Side-chain replacements in a minibinder against a toprim domain-containing protein

A helix-borne tryptophan is the most distinctive residue of the site considered here, on a toprim domain-containing protein from Streptosporangiaceae. All structures and binding effects described below are predicted by computation, not measured in a laboratory.

Target sequence: MRGSPAEEYLTSRALTPDSIRSFQLGYVADSMPGHEPYAGRLAIPYLSPDRVTLQIRFRRIGDGDGAKYLTVPGDTPRPFNTRALELDSPIICICEGEMDAITATQAALPAIAIPGVSAWRKEWALALHQYDHVFVLADNDDKGQGKKLGETIAKHSDNVRIVLMPEGHDVNSFVQEHGSQALLEKVGINDQ

Starting minibinder, 63 residues: MKKNENREVIVRAARRPGEDELRLFVFVIVRDEDGNVKVYGVDDDGKPASESILEIVLRDFLR

Predicted starting complex, target first:
Amino acid sequence: MRGSPAEEYLTSRALTPDSIRSFQLGYVADSMPGHEPYAGRLAIPYLSPDRVTLQIRFRRIGDGDGAKYLTVPGDTPRPFNTRALELDSPIICICEGEMDAITATQAALPAIAIPGVSAWRKEWALALHQYDHVFVLADNDDKGQGKKLGETIAKHSDNVRIVLMPEGHDVNSFVQEHGSQALLEKVGINDQ
Amino acid sequence: MKKNENREVIVRAARRPGEDELRLFVFVIVRDEDGNVKVYGVDDDGKPASESILEIVLRDFLR
Repeated sequence: MRGSPAEEYLTSRALTPDSIRSFQLGYVADSMPGHEPYAGRLAIPYLSPDRVTLQIRFRRIGDGDGAKYLTVPGDTPRPFNTRALELDSPIICICEGEMDAITATQAALPAIAIPGVSAWRKEWALALHQYDHVFVLADNDDKGQGKKLGETIAKHSDNVRIVLMPEGHDVNSFVQEHGSQALLEKVGINDQ
Repeated sequence: MKKNENREVIVRAARRPGEDELRLFVFVIVRDEDGNVKVYGVDDDGKPASESILEIVLRDFLR
């Protein structure tokens, strides 16, 4: 990781060295035979609270060809950063992307990621009923995918609030521009 | 703001009996007004935890 294109990229996205280590973010410098599509990608492990790797998503760093994200064939959609669910907190945040969940975590918000509506399982709502508030931190793009995720989750739990980022922003870009305190204020949690 | 003290969430990586695939389980432990404890659990595919898995989680919680 140190001195790699991935470290430069993550630093440019305002991820701290502590986050890079804590989330075990990696870089695929060379691939083994059969794994060529993963070379040059950021490796994002999905860890259980006890640090067992369940799957890895591979993100393109540059503007190259191919999908922005790759998974290993046979992987099942899973929530990212589920250790946040075990924290003693009256709230939980749900982000669409792993980078957004890491960014919210750096802002001291407990956050998981559910990467798209197709990755949501309605039965997971049982884990949300314990919170006073569930905040879906929604990307604001032309496609409305973040708002759709929040609306889908809200069908199964009465404590869900959709917090839409400003136009053209996700959580990561919003915090880069306005800082972590601005995110806390946007969710209405500002050291009350 | 404080967490609902009658509920606890436990998240674990585990395998179902007789299966090789590692799965993520989310368990919710709920104490009702009579002091009874119930455990609910689902895996990362949305399927409920087996009764044997729930009994282990409940036993470990009541220690």

Each variant carries one replacement in the binder and is compared with the reference, meaning the best design so far. At first this is the starting design, which has no reliable placement on the target, so its contacts cannot be assigned.

Does the D44R variant, with arginine in place of a loop aspartate, bind the target more tightly than the reference?

Prediction: No, modelled binding is weaker. The replacement reverses a charge and lengthens the side chain, but the variant cannot be placed reliably either, so no contact explains the loss.

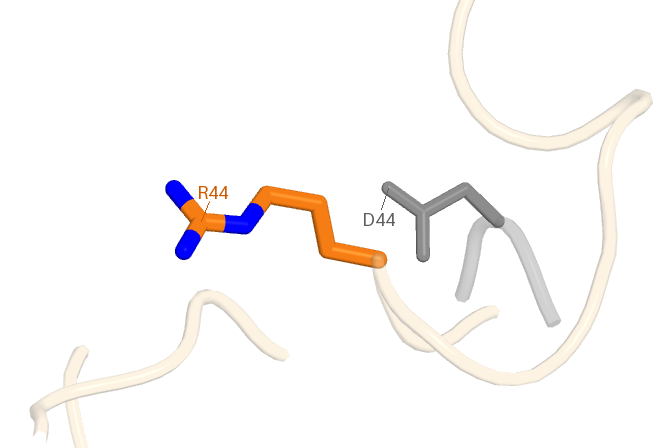
D44R, with the old binder laid onto the new pose, shows the old side chain in gray and the new in orange, while target residues, blue in close-ups, are too distant to draw. The close-ups each come from a single predicted structure, whose polar contacts are dashed; the description keeps to bonds found in a majority of the models.

Does I10N, which exchanges an isoleucine in the binder's first strand for asparagine, damage binding?

Prediction: It does; computed binding suffers. The binder's position remains uncertain. Asparagine generally suits strands less well than isoleucine, so the cost may lie in the binder's own fold.

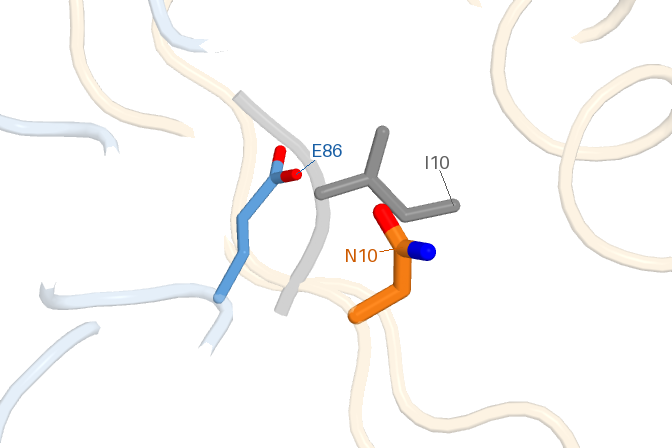
I10N is shown with target residue E86.

Is V11R, which puts arginine in place of the neighboring valine on that strand, likely to hurt the interaction?

Prediction: Yes, it is expected to hurt. No dependable complex emerges, though a long, charged side chain may be a poor substitute for a compact hydrophobic one here.

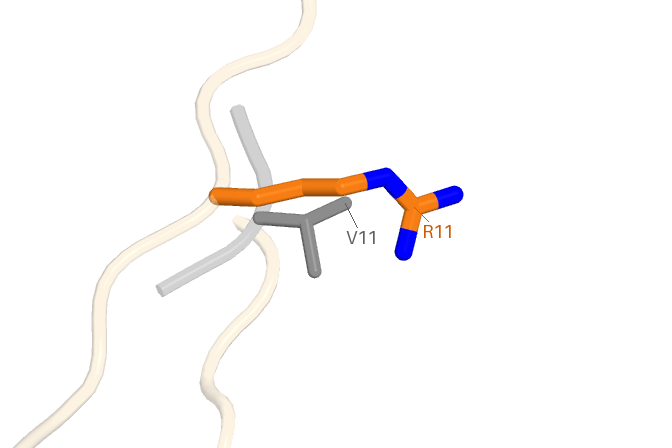
V11R is shown with the old binder laid onto the new pose and no target residue near enough to draw.

Is the effect on affinity of V42K, a change from valine to lysine in the binder's third strand, positive, negative, or null?

Prediction: Negative, as computed. Lysine brings charge to a nonpolar position, but without a settled binding geometry the cause stays open.

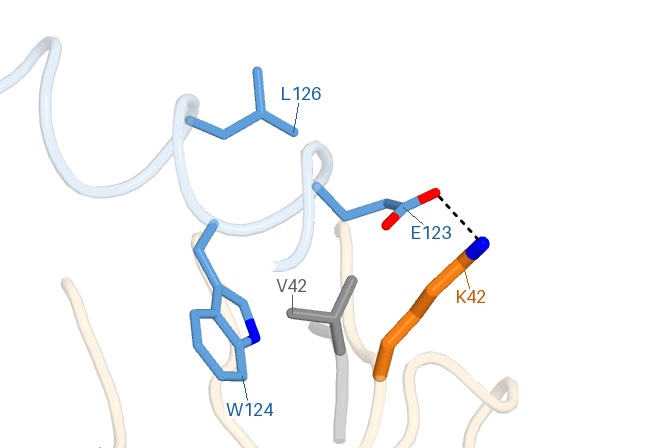
V42K is shown with target residues E123, W124 and L126.

If A13P were made, turning an alanine of the binder's first strand into proline, would binding suffer?

Prediction: Yes, modelled binding would suffer, and the starting design remains the reference. The placement is again unresolved. Proline lacks a backbone amide hydrogen and could disturb strand pairing at this position.

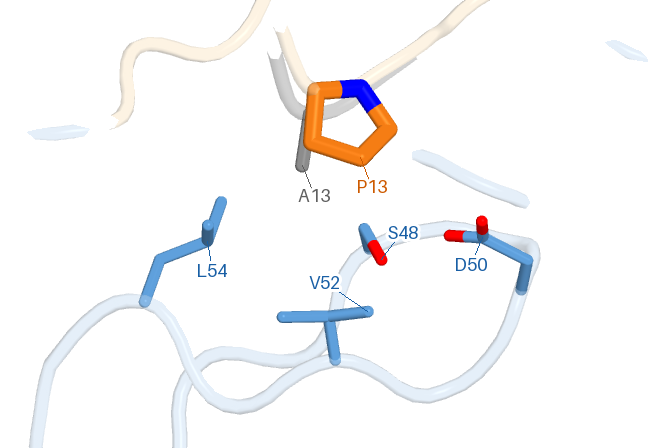
A13P is shown with target residues S48, D50, V52 and L54.

Does the I29P variant, with proline in place of an isoleucine in the binder's second strand, bind more tightly than the reference?

Prediction: Yes, it is predicted to bind far more tightly, and it becomes the reference. The binder now has a well-defined position on the target, yet its P29 only grazes target Q130, too little to explain the gain. Proline may act indirectly, restricting the local backbone to a shape that presents other side chains well. The contrast with A13P suggests that its value depends on where it sits.

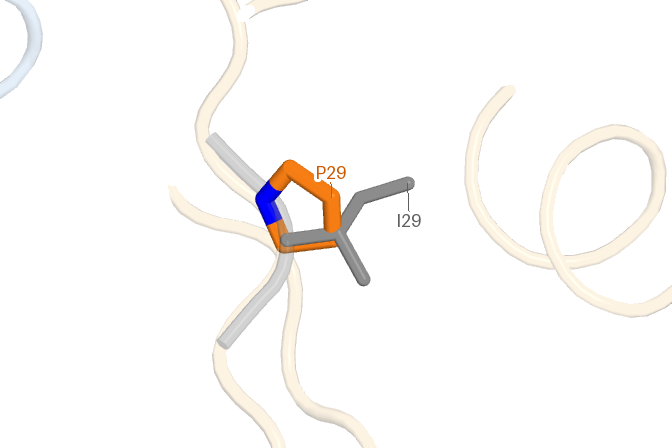
I29P is shown with no target residue close enough to draw.

Binder R12, in the first strand, forms a salt bridge with target E86. Does R12S damage binding?

Prediction: It does; computed binding suffers greatly. The variant no longer has a trustworthy placement. Serine is short and neutral, so it cannot replace the charge pair, which probably helps to hold the strand against the target helix.

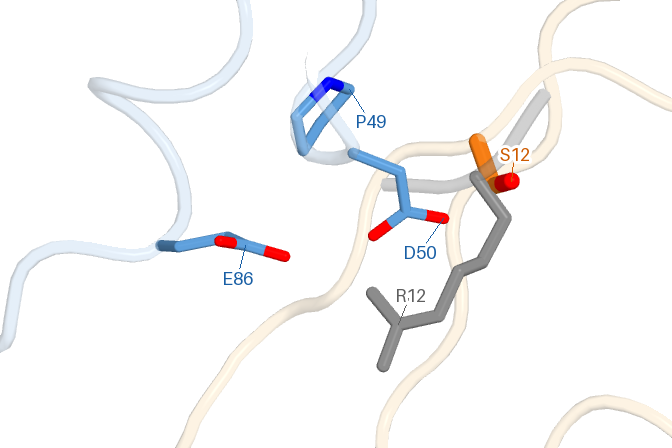
R12S is shown with target residues P49, D50 and E86.

Binder L24, in the second strand, rests against target S48, L54 and T82. Is L24F likely to hurt the interaction?

Prediction: Yes, it is expected to hurt badly, and the binding geometry becomes uncertain. Both side chains are hydrophobic, so shape is the likely problem: a broad, rigid ring may not fit the space that accommodates leucine.

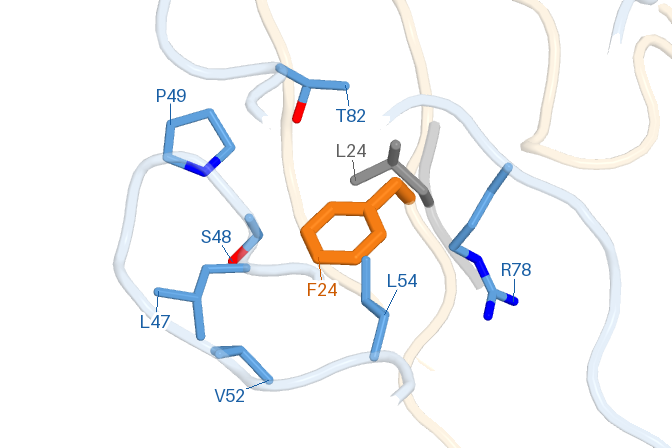
L24F, laid onto the earlier design's pose, is shown with target residues including S48, L54, R78 and T82.

Binder E8 lies in a loop and makes only glancing contact with target Q130. Is the effect of E8R on affinity positive, negative, or null?

Prediction: Positive. Computed affinity rises, and E8R/I29P becomes the reference. Binder R8 hydrogen-bonds to the backbone of target S89 and Q130 and lies against Q130 and Y131. Arginine's reach and its ability to donate hydrogen bonds to backbone carbonyls probably account for the benefit.

Other contacts shift too. Binder A13 meets target L54, binder D44 meets target T76, and a backbone hydrogen bond with target W124 passes from binder D43 to V42. Binder L24 leaves target T82, and binder D45 loses its salt bridge with target R121.

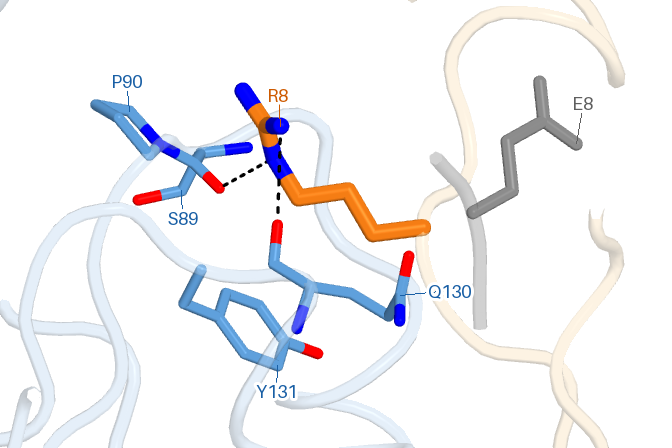
E8R is shown with target residues S89, P90, Q130 and Y131.

Binder R7, in the same loop, forms a salt bridge with target E86. If R7V were made, would binding suffer?

Prediction: Yes, modelled binding would suffer severely. Valine finds no lasting partner on the target, and binder R8 loses its hydrogen bonds to the backbone of target S89 and Q130, along with its packing against Q130. The salt bridge therefore seems to steady the loop for the neighboring arginine.

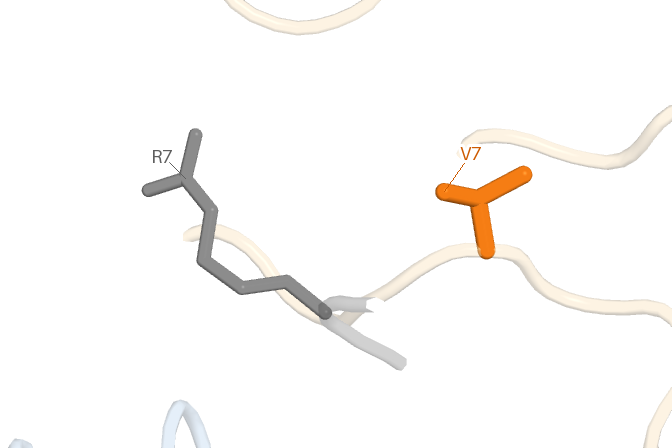
R7V is shown with the old binder laid onto the new pose and no target residue within drawing range.

Binder D44 now lies against target T76, R78 and W124, with a salt bridge to R78 and a backbone hydrogen bond with R121. Does the D44E variant bind more tightly than the reference?

Prediction: No, predicted binding is far weaker. Glutamate keeps the salt bridge and hydrogen bond but gives up the packing. Binder L24 gains contact with target W124, and binder D45 pairs with target R121. However, binder A13 and Y40 part from target L54 and L126, respectively, and binder V42 loses its backbone bond with target W124. The extra methylene probably spoils a close fit, even with the charge preserved.

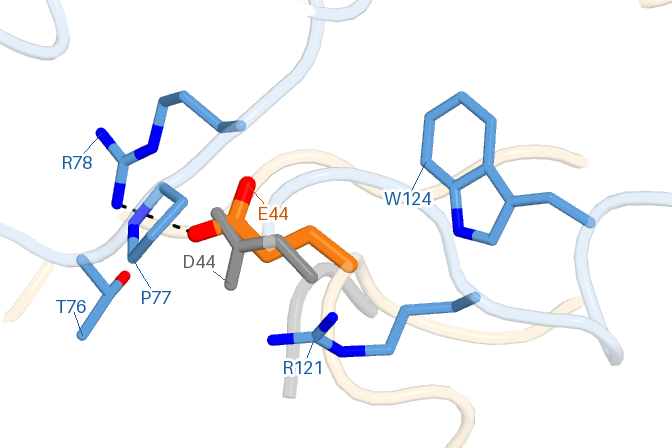
D44E is shown with target residues T76, P77, R78, R121 and W124.

Binder R23, in the second strand, hydrogen-bonds to target T76. Does R23N damage binding?

Prediction: It does; computed binding suffers. Asparagine merely brushes target L54 and is probably too short to reach T76. Binder L24 regains contact with target T82, but the backbone bond between binder V42 and target W124 disappears.

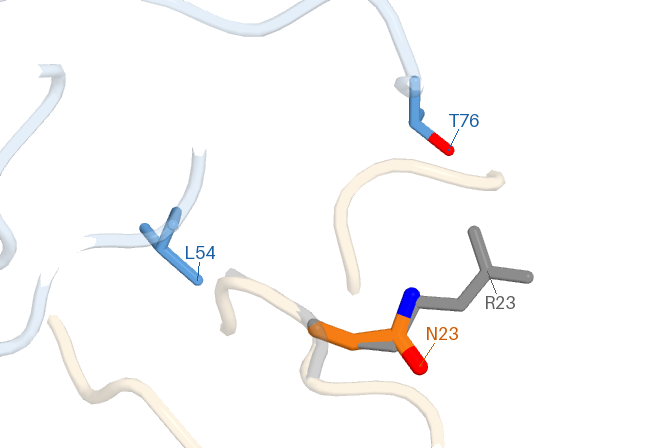
R23N is shown with target residues L54 and T76.

Binder V26, also in the second strand, sits against target W124. Is V26L likely to hurt the interaction?

Prediction: No, it is expected to help, and E8R/V26L/I29P becomes the reference. Leucine still contacts the tryptophan, and its larger hydrophobic side chain may fill the space beside the ring better. Binder V11, L24 and V42 gain packing against target E86, T82 and L126, respectively. Binder A13 and Y40 lose their contacts with target L54 and L126, and binder V42 loses its backbone bond with target W124. Those same losses accompany D44E, so they are unlikely to decide an outcome alone.

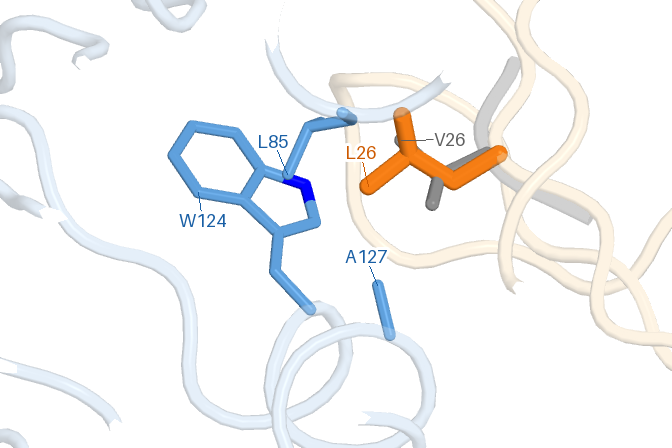
V26L is shown with target residues L85, W124 and A127.

In this reference, binder D44 touches target T76 and R78, forms a salt bridge with R78 and has a backbone hydrogen bond with R121. Is the effect of D44R on affinity here positive, negative, or null?

Prediction: Strongly negative, as computed, and the binder loses its defined placement. A bulky positive side chain probably repels target R78 and crowds the loop. The direction matches that of the same replacement in the starting design.

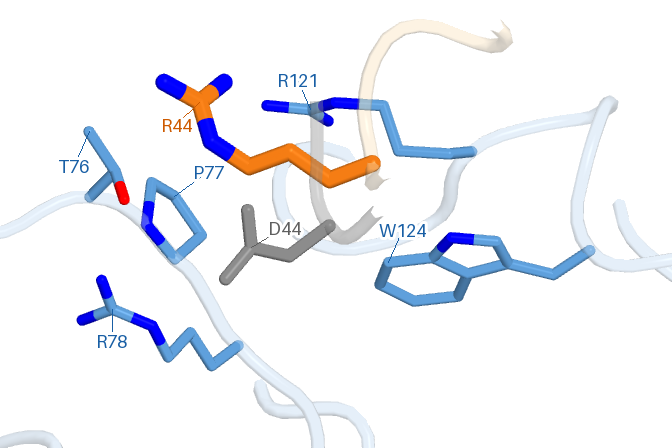
D44R is shown with target residues T76, P77, R78, R121 and W124.

Binder R8 now forms a salt bridge with target D88, hydrogen-bonds to the backbone of S89 and Q130, and lies against P90, Q130 and Y131. If R8E were made, would binding suffer?

Prediction: Yes, modelled binding would suffer greatly. Glutamate retains only a faint contact with target Q130, and binder V28 comes away from target A127. A carboxylate cannot donate arginine's hydrogen bonds and is probably repelled by target D88, in keeping with the result for E8R.

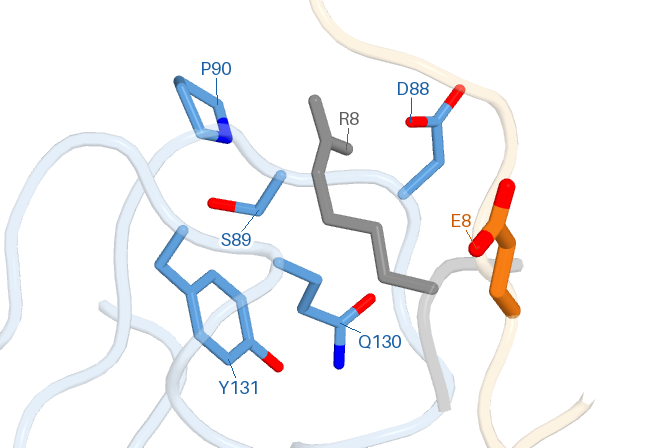
R8E is shown with target residues D88, S89, P90, Q130 and Y131.

Binder D44 still engages target T76, R78 and R121. With V26L present, does the D44E variant bind more tightly than the reference?

Prediction: No, predicted binding is far weaker. Glutamate keeps the packing and salt bridge with target R78 but loses T76 and R121. Binder V11, R12 and A13 gain contacts with target W124, D50 and L54, respectively. Meanwhile, binder R7 stops packing against target E86, and binder R8 loses its hydrogen bond to target S89 and its contact with Y131. The longer side chain may shift the whole binder, disturbing a separate loop.

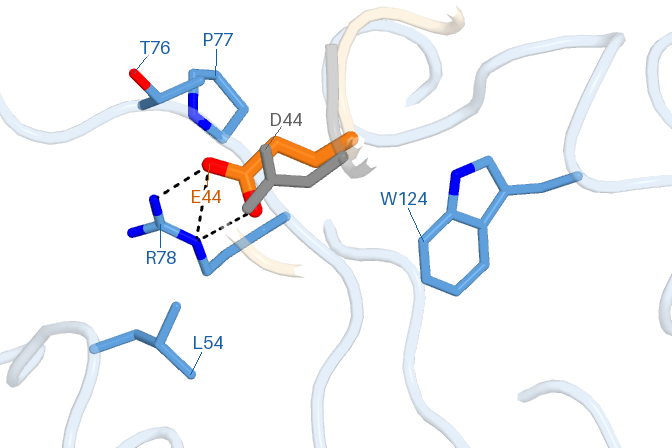
D44E is shown with target residues L54, T76, P77, R78 and W124.

The best design overall is E8R/V26L/I29P, which is predicted to bind far better than the starting design.

Final sequence: MKKNENRRVIVRAARRPGEDELRLFLFVPVRDEDGNVKVYGVDDDGKPASESILEIVLRDFLR

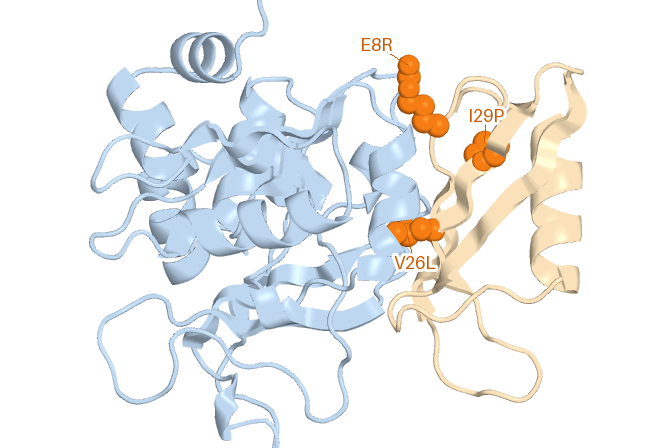
The final complex is shown with the target in pale blue, the binder in pale orange and the side chains changed by E8R/V26L/I29P as orange spheres.

The predictions favor a binder with a hydrophobic strand surface flanked by complementary charges. On the acidic side of the site, they favor arginine at binder positions 7 and 12 for target E86, and at position 8 for target D88 and the backbone of S89 and Q130. On the basic side, they favor a short aspartate at binder position 44 against target R78. Binder D45 pairs with target R121, although no variant tests its importance.

On the strands, the predictions favor leucine at binder position 26 against target W124, and at position 24 against target L54 and T82. Small nonpolar residues suit binder positions 11, 13 and 42, whose target partners include L85, V52 and L126, respectively. Arginine is preferred to asparagine at binder position 23, and proline to isoleucine at 29, the latter probably for backbone shape.

The changes to avoid in the binder, on these predictions, are loss of the interface arginines, a longer or positive side chain at 44, phenylalanine at 24, long positive side chains at 11 or 42, asparagine at 10 and proline at 13.